Side-chain recognition between a nanobody and a beta flower domain protein

The target was a bacterial 4-fold beta flower domain-containing protein, possibly represented here by a single domain.

Target sequence: MEPIFDRNGRTLGWLRDEVILDTNNRNRAFIRDESVYTYQGQYLGRFNKGFFRDRHGNSVAFIQGASGGPITPIPEIPPIPPIPPISPIPPIPQIPPIPPISSLGWSTLSWEQFLVP

Starting nanobody sequence: EVKLVESGGGLVQPGGSLRLSCAASGGISSININGWYRQTPGKQRDLVADISSSGRTYYGDSVKGRFTISRDNTKNTVYLQMNSLKPEDTAVYYCARIVFTFRGGGFTPTKYWGQGTQVTVSS

This is the structural model for those sequences.
């Protein structure tokens, strides 16, 4: 599992097999074709080159090795992840909008706000 | 259904302080975000601060260091302590709660809004 970090280098959760988990291993979202969706199939934003991007192309969060976005901080040492349950099959997502131009800036959204369609 | 009632707004001089309260009616879900937003006429509501059910906080750049969000789960109430107030902080402040419920294999959000409370910073 890859830890997901906010702009301050704090751990937000985990990325496993295109499923986004919070720090309590709850399924919060999934990735399909570089688009991020709720478990109701609603579009949230993009995931590309290790950055999670809002609808305006600004980055909300990153995984280690991210490129093509804002300068990332040195992240904290993440906690030991709990063993996650088997993720359910995600629903058929909505058709995503045309991707925005990727920005080199950070979003004004918090992570929890990014998870709201 | 969640109902939100804001209080604590008013008129204050620059440099002053106010404490906004947002009392929620309805059960506390296991995953939620409470936030304060503000809006001036003709503009969108801007996120001021939020606090998750796990206690994680976020602050907009213009208020960081001056405002503090906190929650009291025994009263089902969220507070915004606003210090060193400036005229540009003048706005209607709205409380919002986003509740994530388990549905379709994951957690899905629903957003609820309060009615708003006016904050005016002026000499």
């Amino acid at each position: 599992m890859e830890p997901i970090f906010d702009r301050n280098g704090r751990t937000l959760g985990w990325l496993r097999d295109e499923v986004i988990l919070d720090t309590n291993n709850r399924n919060r979202a999934f990735i399909r074709d570089e688009s991020v969706y709720t478990y109701q199939g609603q579009y949230l934003g993009r995931f590309n080159k290790g950055f999670f991007r809002d609808r305006h192309g600004n980055s909300v969060a990153f995984i280690q090795g991210a490129s093509g976005g804002p300068i990332t901080p040195i992240p904290e040492i993440p906690p030991i992840p709990p063993i996650p349950p088997i993720s359910p099959i995600p629903p058929i997502p909505q058709i995503p909008p045309i991707p925005p131009i990727s920005s080199l800036g950070w979003s004004t959204l918090s992570w929890e706000q990014f998870l709201v369609p | 259904e969640v109902k939100l009632v804001e209080s604590g707004g008013g008129l204050v001089q620059p440099g002053g302080s106010l404490r906004l309260s947002c009392a929620a009616s309805g059960g506390i879900s296991s995953i939620n975000i409470n936030g304060w937003y503000r809006q001036t006429p003709g503009k969108q509501r801007d996120l001021v601060a939020d606090i998750s059910s796990s206690g994680r906080t976020y602050y907009g750049d213009s208020v960081k260091g001056r405002f503090t969000i906190s929650r009291d789960n025994t009263k089902n109430t969220v507070y915004l302590q606003m210090n060193s107030l400036k005229p540009e902080d003048t706005a209607v402040y709205y409380c919002a709660r986003i509740v994530f419920t388990f549905r379709g294999g994951g957690f899905t959000p629903t957003k609820y809004w309060g009615q708003g409370t006016q904050v005016t910073v002026s000499s």

The site consisted mostly of loops, notably around target R26 and Q40, together with strand residues L12 and R28 and a helical stretch near the C-terminus. All structures and effects described here came from computational prediction, not measurement, and may not reflect real binding.

At the outset, the nanobody's CDR1 lay against target R26 and E112, CDR2 hydrogen-bonded to target T108 and S110, and CDR3 reached across target N27, Q40 and V116. Each variant was made from the best design so far, called the incumbent. All changes were in the binder.

The first variant was I33V/I98T/T108P, at positions that had rested against target E112, V116 and Q40, respectively. Its predicted interaction lost strength against the incumbent. No reliable bound arrangement emerged. Smaller side chains or a proline-constrained loop could have been responsible, but their effects could not be separated.

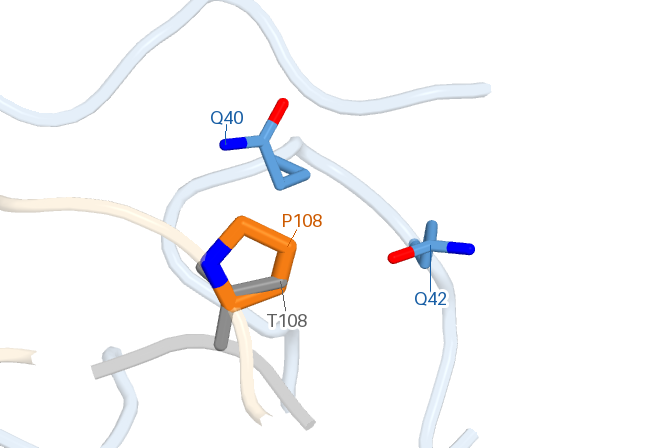
Binder T108P beside target Q40 and Q42, with the old side chain gray, the new one orange and target residues blue. Each close-up shows one of several predicted models, with close polar atoms joined by dashes; the discussion ignores those that don't recur across predictions.

Y58L/G106Q replaced a tyrosine that hydrogen-bonded to the backbone of target T108 and leaned on S110, and a glycine that grazed target N27 and Y39. The prediction was reduced binding, with the binder's placement uncertain. Leucine lacks a hydroxyl and glutamine has less backbone freedom than glycine, and either may have mattered.

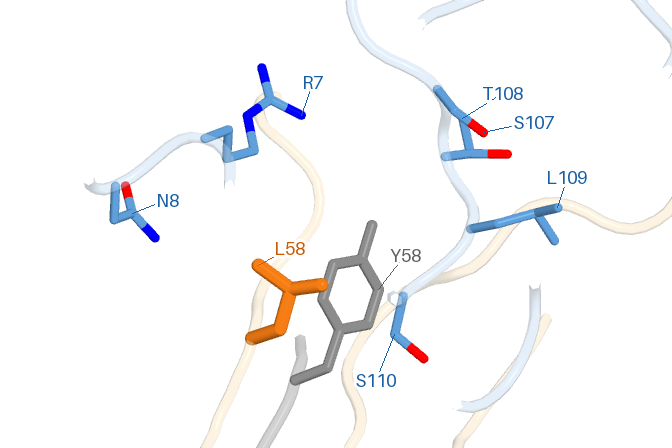
Binder Y58L near target T108, L109 and S110.

I98H altered only the isoleucine lying against target V116. In the model, binding deteriorated. The new contacts could not be established, but a polar ring was probably a poorer partner for valine than an aliphatic chain.

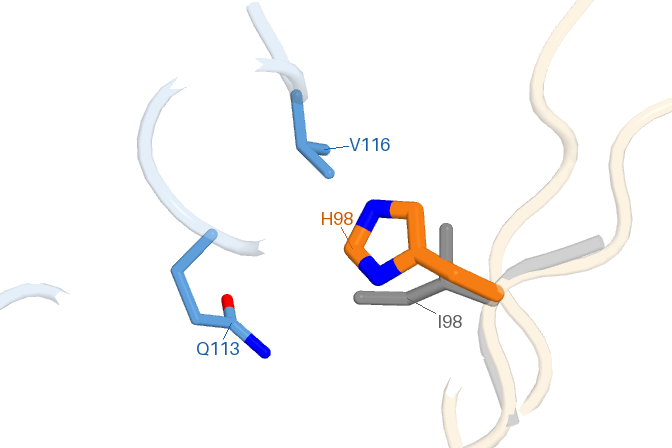
Binder I98H, overlaid on the earlier design's pose, near target Q113 and V116.

In D50Q/Y58Q/R103T, the original residues had hydrogen-bonded to target S110, T108 and Q40, respectively, the arginine through its backbone. Introducing these changes was predicted to lower binding. The complex was poorly defined, and disturbing two CDR2 hydrogen bonds at once was one possible cause.

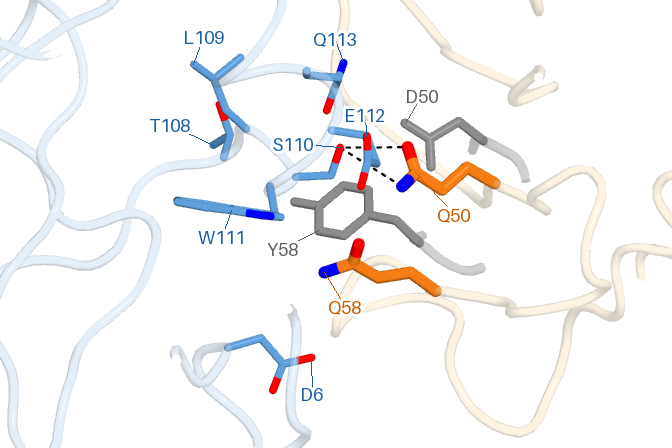
Binder Y58Q and D50Q near target T108, S110 and Q113.

D50S/R56W changed the aspartate bonded to target S110 and the arginine resting on target L12. The modelled interaction was weaker than the incumbent's and had no dependable geometry. Serine may have been too short, or tryptophan too bulky.

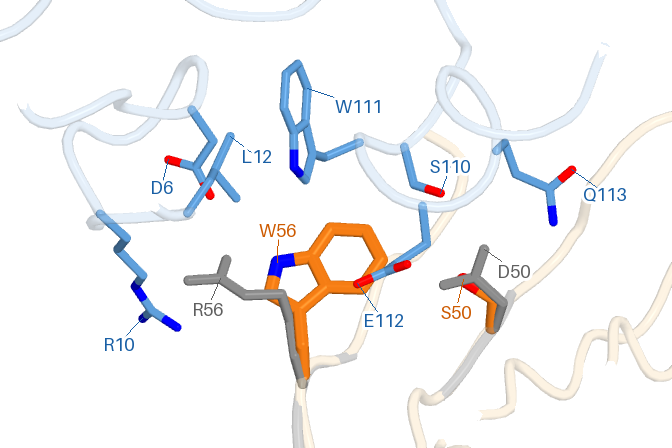
Binder R56W and D50S, overlaid on the earlier design's pose, near target L12, S110 and E112.

S30D/F107Y involved a serine that brushed target R26 and a phenylalanine that lay against it while pairing backbones with target N27. The prediction was enhanced binding, and this variant became the incumbent. Both new residues kept the old contacts, which therefore did not explain the gain. Attraction between the aspartate and target R26 was plausible, although neither change was tested alone.

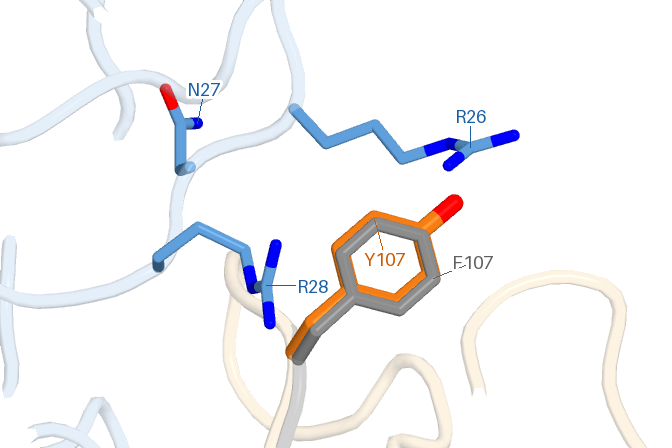
Binder F107Y beside target R26, N27 and R28.

Y107Q replaced the newly installed ring against target R26. Computed binding deteriorated, and the binder could not be placed with confidence. Since phenylalanine and tyrosine had both made this contact, the arginine probably favored a broad aromatic face over a flexible amide.

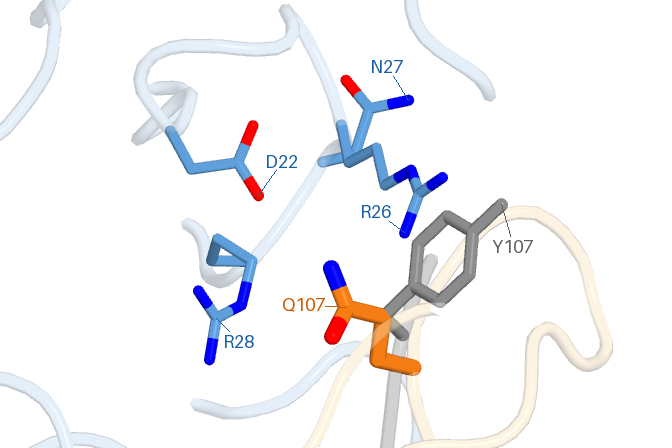
Binder Y107Q near target D22, R26, N27 and R28.

N34D changed a CDR1 residue with no consistent target contact. Introducing it was predicted to raise binding, and it was carried forward. The aspartate made no lasting contact either, so any explanation, such as longer-range electrostatics or an effect on loop shape, remained conjecture.

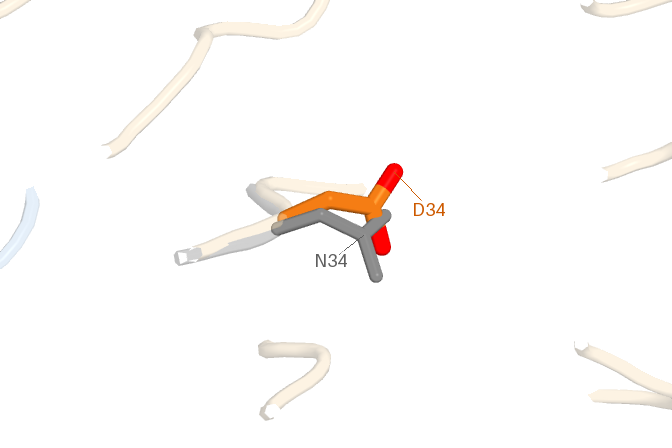
Binder N34D, with no target residue close enough to be drawn.

I98S/Y107Q/K111T replaced residues that touched target V116, leaned on target R26 and hydrogen-bonded to target Q113, respectively. The predicted interaction lost much of its strength, leaving no trustworthy arrangement. Y107Q had already been unfavorable alone, and shortening the other two side chains may have compounded the loss.

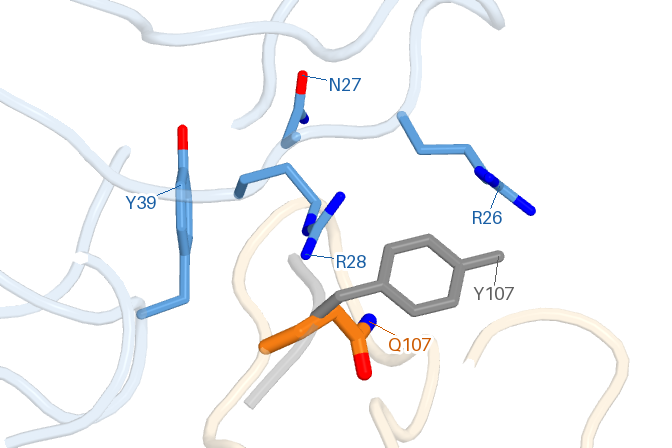
Binder Y107Q, overlaid on the earlier design's pose, near target R26, N27 and R28.

Before I31L/G106P/Y107I, the isoleucine met target R26 and R28, the glycine skimmed target N27 and Y39, and the tyrosine covered target R26. The prediction was greatly reduced binding, with contacts unresolved. This again fitted a preference for an aromatic residue at binder position 107, though the proline or leucine could also have contributed.

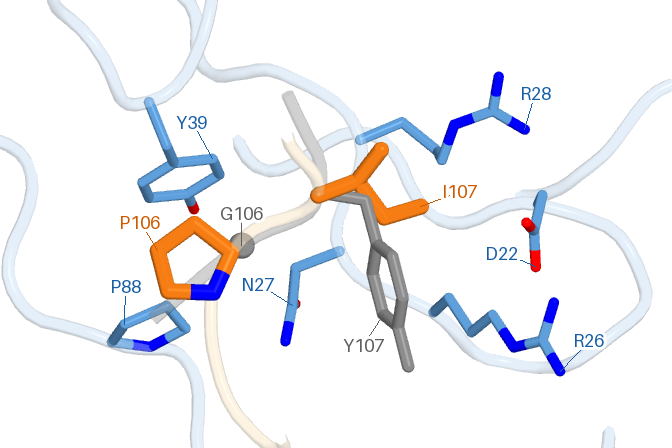
Binder Y107I and G106P near target R26, N27 and Y39.

R103V/G104I/T108S changed an arginine that now only grazed target Y39 and Q40, a glycine that brushed Y39, and a threonine set against Q40. Modelled binding improved greatly, and all three changes entered the incumbent. The valine settled against target Y39 and Q40, the serine added a hydrogen bond to Q40, and the isoleucine remained peripheral. Closer packing and the new bond were likely contributors, in unknown proportions.

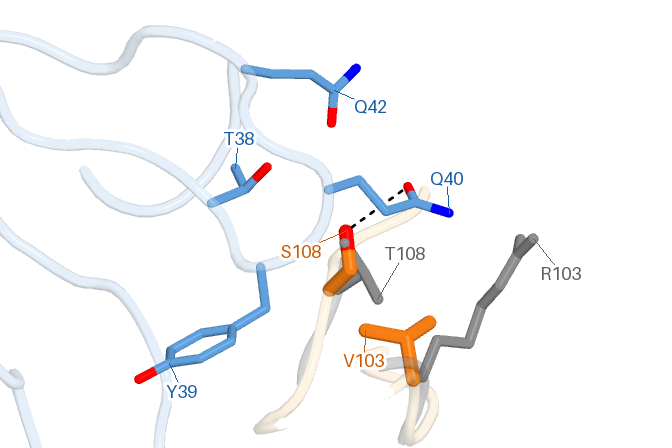
Binder T108S and R103V beside target T38, Y39 and Q40.

D30S/V103S/S108D altered the aspartate whose backbone now bonded to target R26, the valine on target Y39 and Q40, and the serine bonded to Q40. Introducing the set was predicted to lower binding sharply. No credible complex formed, so lost charge, lost nonpolar contact and the new carboxylate were all possible causes.

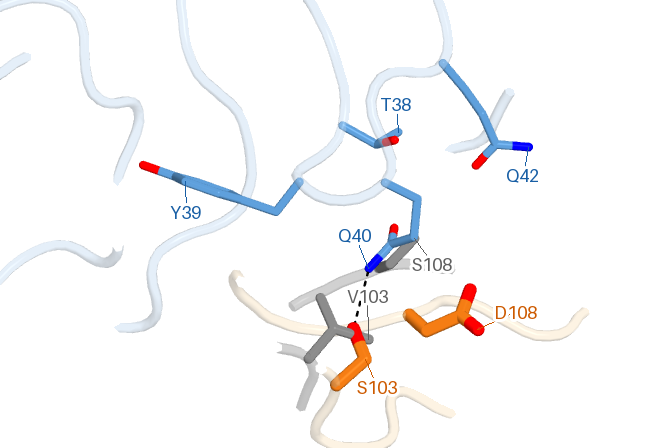
Binder S108D and V103S near target T38, Y39 and Q40.

S108D alone then replaced the serine bonded to target Q40. The predicted interaction kept about the strength of the incumbent, which was retained. The aspartate hydrogen-bonded to target T38 and the backbone of Q40, a gain perhaps offset by the cost of desolvating a charge. This pointed to D30S, V103S or both as the main source of the preceding loss.

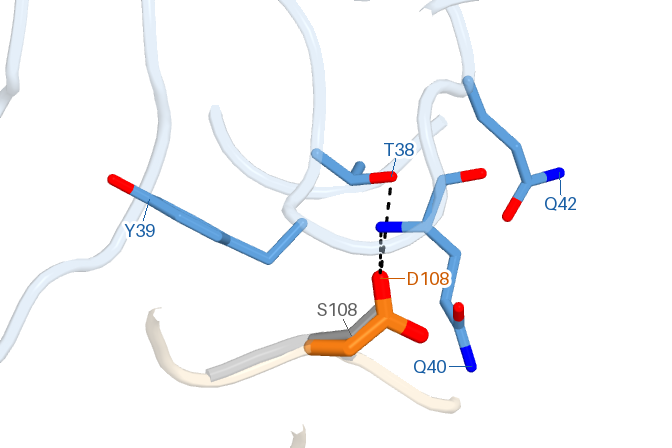
Binder S108D beside target T38, Y39, Q40 and Q42.

S52F/Y58N changed a serine against target E112 and a tyrosine now lying across target L109 and S110. The prediction was much reduced binding. The phenylalanine still met target E112, but the asparagine scarcely reached S110. Binder L47, R56 and K111 lost contacts while D50, F100 and P109 gained others, suggesting that the interface had shifted unfavorably.

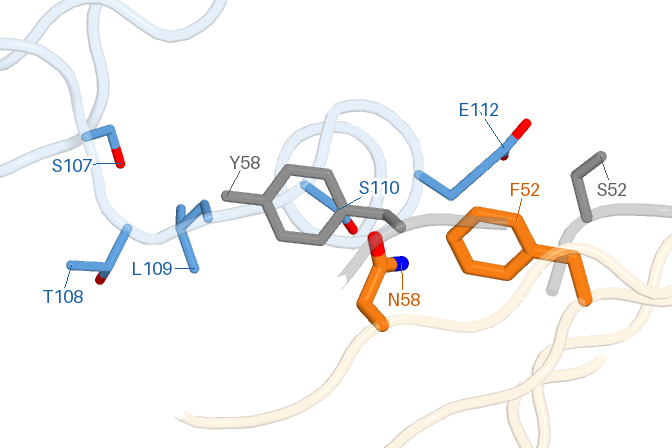
Binder Y58N and S52F near target L109, S110 and E112.

G105K added a side chain to a residue whose backbone hydrogen-bonded to target N27. Computed binding deteriorated. The bond survived and the lysine reached target Y39, P88 and I89, so the contacts did not account for the decline. The loop may have depended on glycine's conformational freedom.

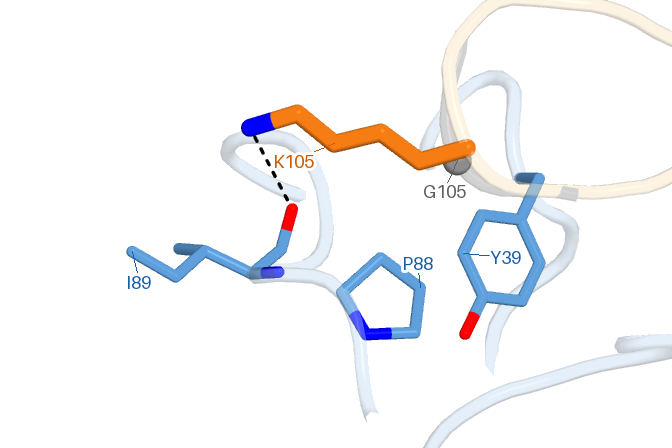
Binder G105K near target Y39, P88 and I89.

I33N put an amide in place of the isoleucine against target E112. Introducing it was expected to lower binding. The asparagine still touched that glutamate, but may have packed less well against its methylene groups.

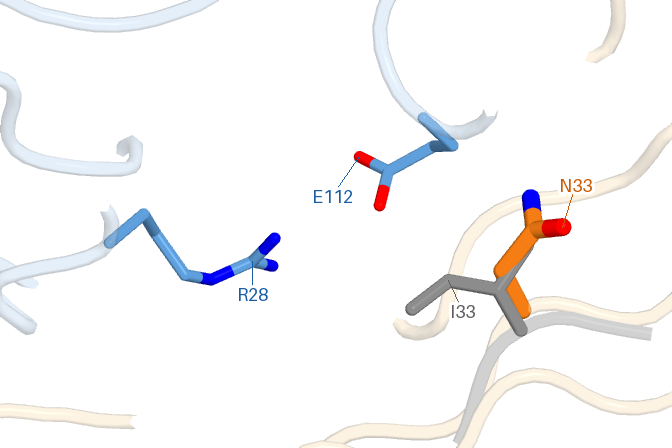
Binder I33N near target R28 and E112.

I33L/Y58N/S108T changed the binder's partners for target E112, for L109 and S110, and for Q40, respectively. The modelled interaction lost strength. The leucine touched target E112 and Q113, the asparagine kept only S110, and the threonine met Q40 without a hydrogen bond. Contacts elsewhere shifted much as they had with S52F/Y58N, implicating the shared loss of tyrosine without isolating it.

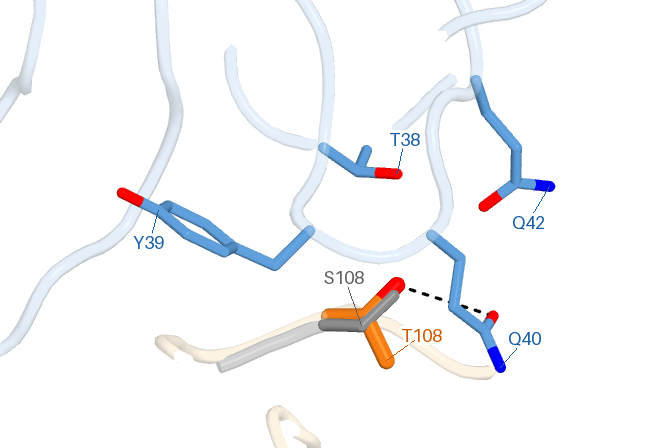
Binder S108T beside target T38, Y39 and Q40.

F100R replaced the ring that lay against target R28 and L115. The prediction was severely reduced binding, with no well-defined complex. A positive charge probably suited neither the neighboring arginine nor the nonpolar leucine.

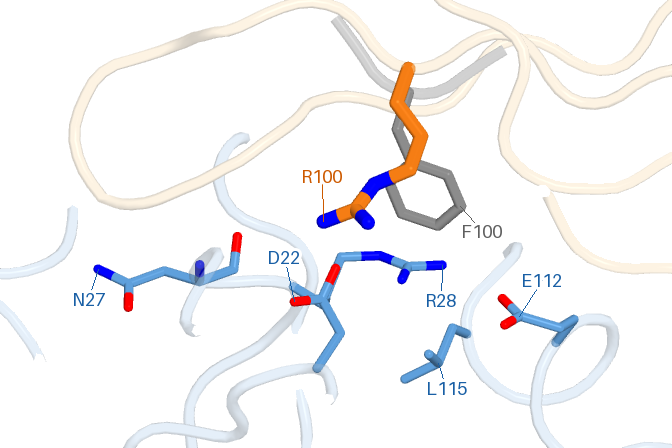
Binder F100R, overlaid on the earlier design's pose, near target R28, E112 and L115.

G105F placed a ring on the glycine bonded to target N27. Predicted binding deteriorated markedly. The phenylalanine kept that bond and touched target Y39 and P88 through P91, while binder R56 lost target L12. As with lysine, extra contact brought no benefit, which suggested that a large side chain here strained the loop or displaced the binder.

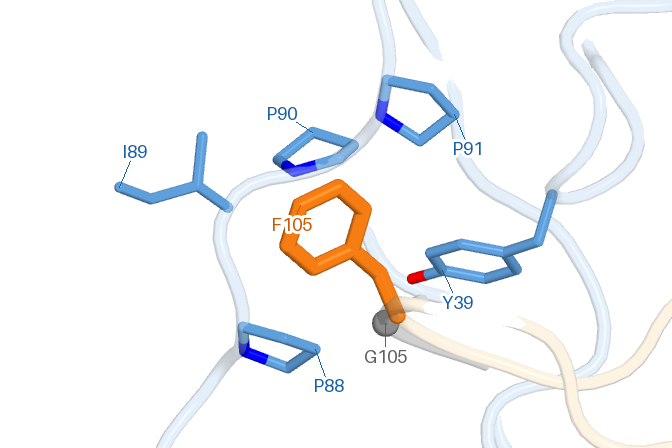
Binder G105F near target Y39, P88, I89, P90 and P91.

The best design overall carried S30D/N34D/R103V/G104I/F107Y/T108S. It was predicted to bind far better than the starting nanobody, and its interface was modelled with confidence.

Final sequence: EVKLVESGGGLVQPGGSLRLSCAASGGISDINIDGWYRQTPGKQRDLVADISSSGRTYYGDSVKGRFTISRDNTKNTVYLQMNSLKPEDTAVYYCARIVFTFVIGGYSPTKYWGQGTQVTVSS

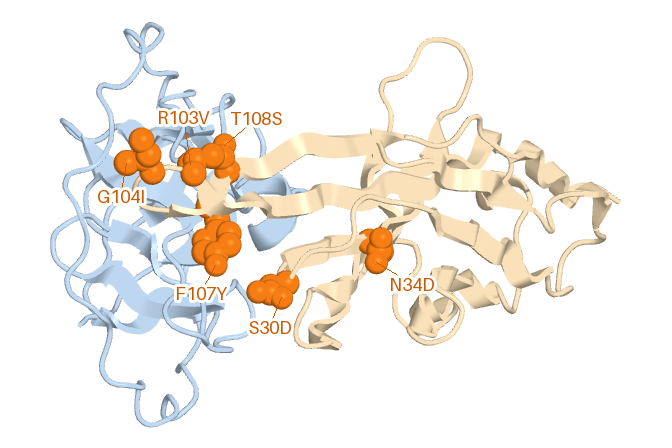
The whole final complex, with the target pale blue, the binder pale orange and side chains that differ from the start as orange spheres.

Taken together, the predictions favored a CDR3 that offered this target aromatic and aliphatic surfaces: phenylalanine at 100 against target R28 and L115, an aromatic ring at 107 against target R26, and isoleucine at 98 against target V116. Near target Y39 and Q40 they favored valine at 103, on the evidence of combined changes, and a small hydrogen-bonding residue at 108, where serine and aspartate served about equally. In CDR1 they favored isoleucine at 33 against target E112, aspartate at 34 and possibly aspartate at 30. In CDR2, again from combined changes, they favored keeping D50 and Y58 beside target S110. They argued against polar or charged replacements at binder positions 33, 98, 100 and 107, and against large side chains in place of G105, even when these enlarged the contact.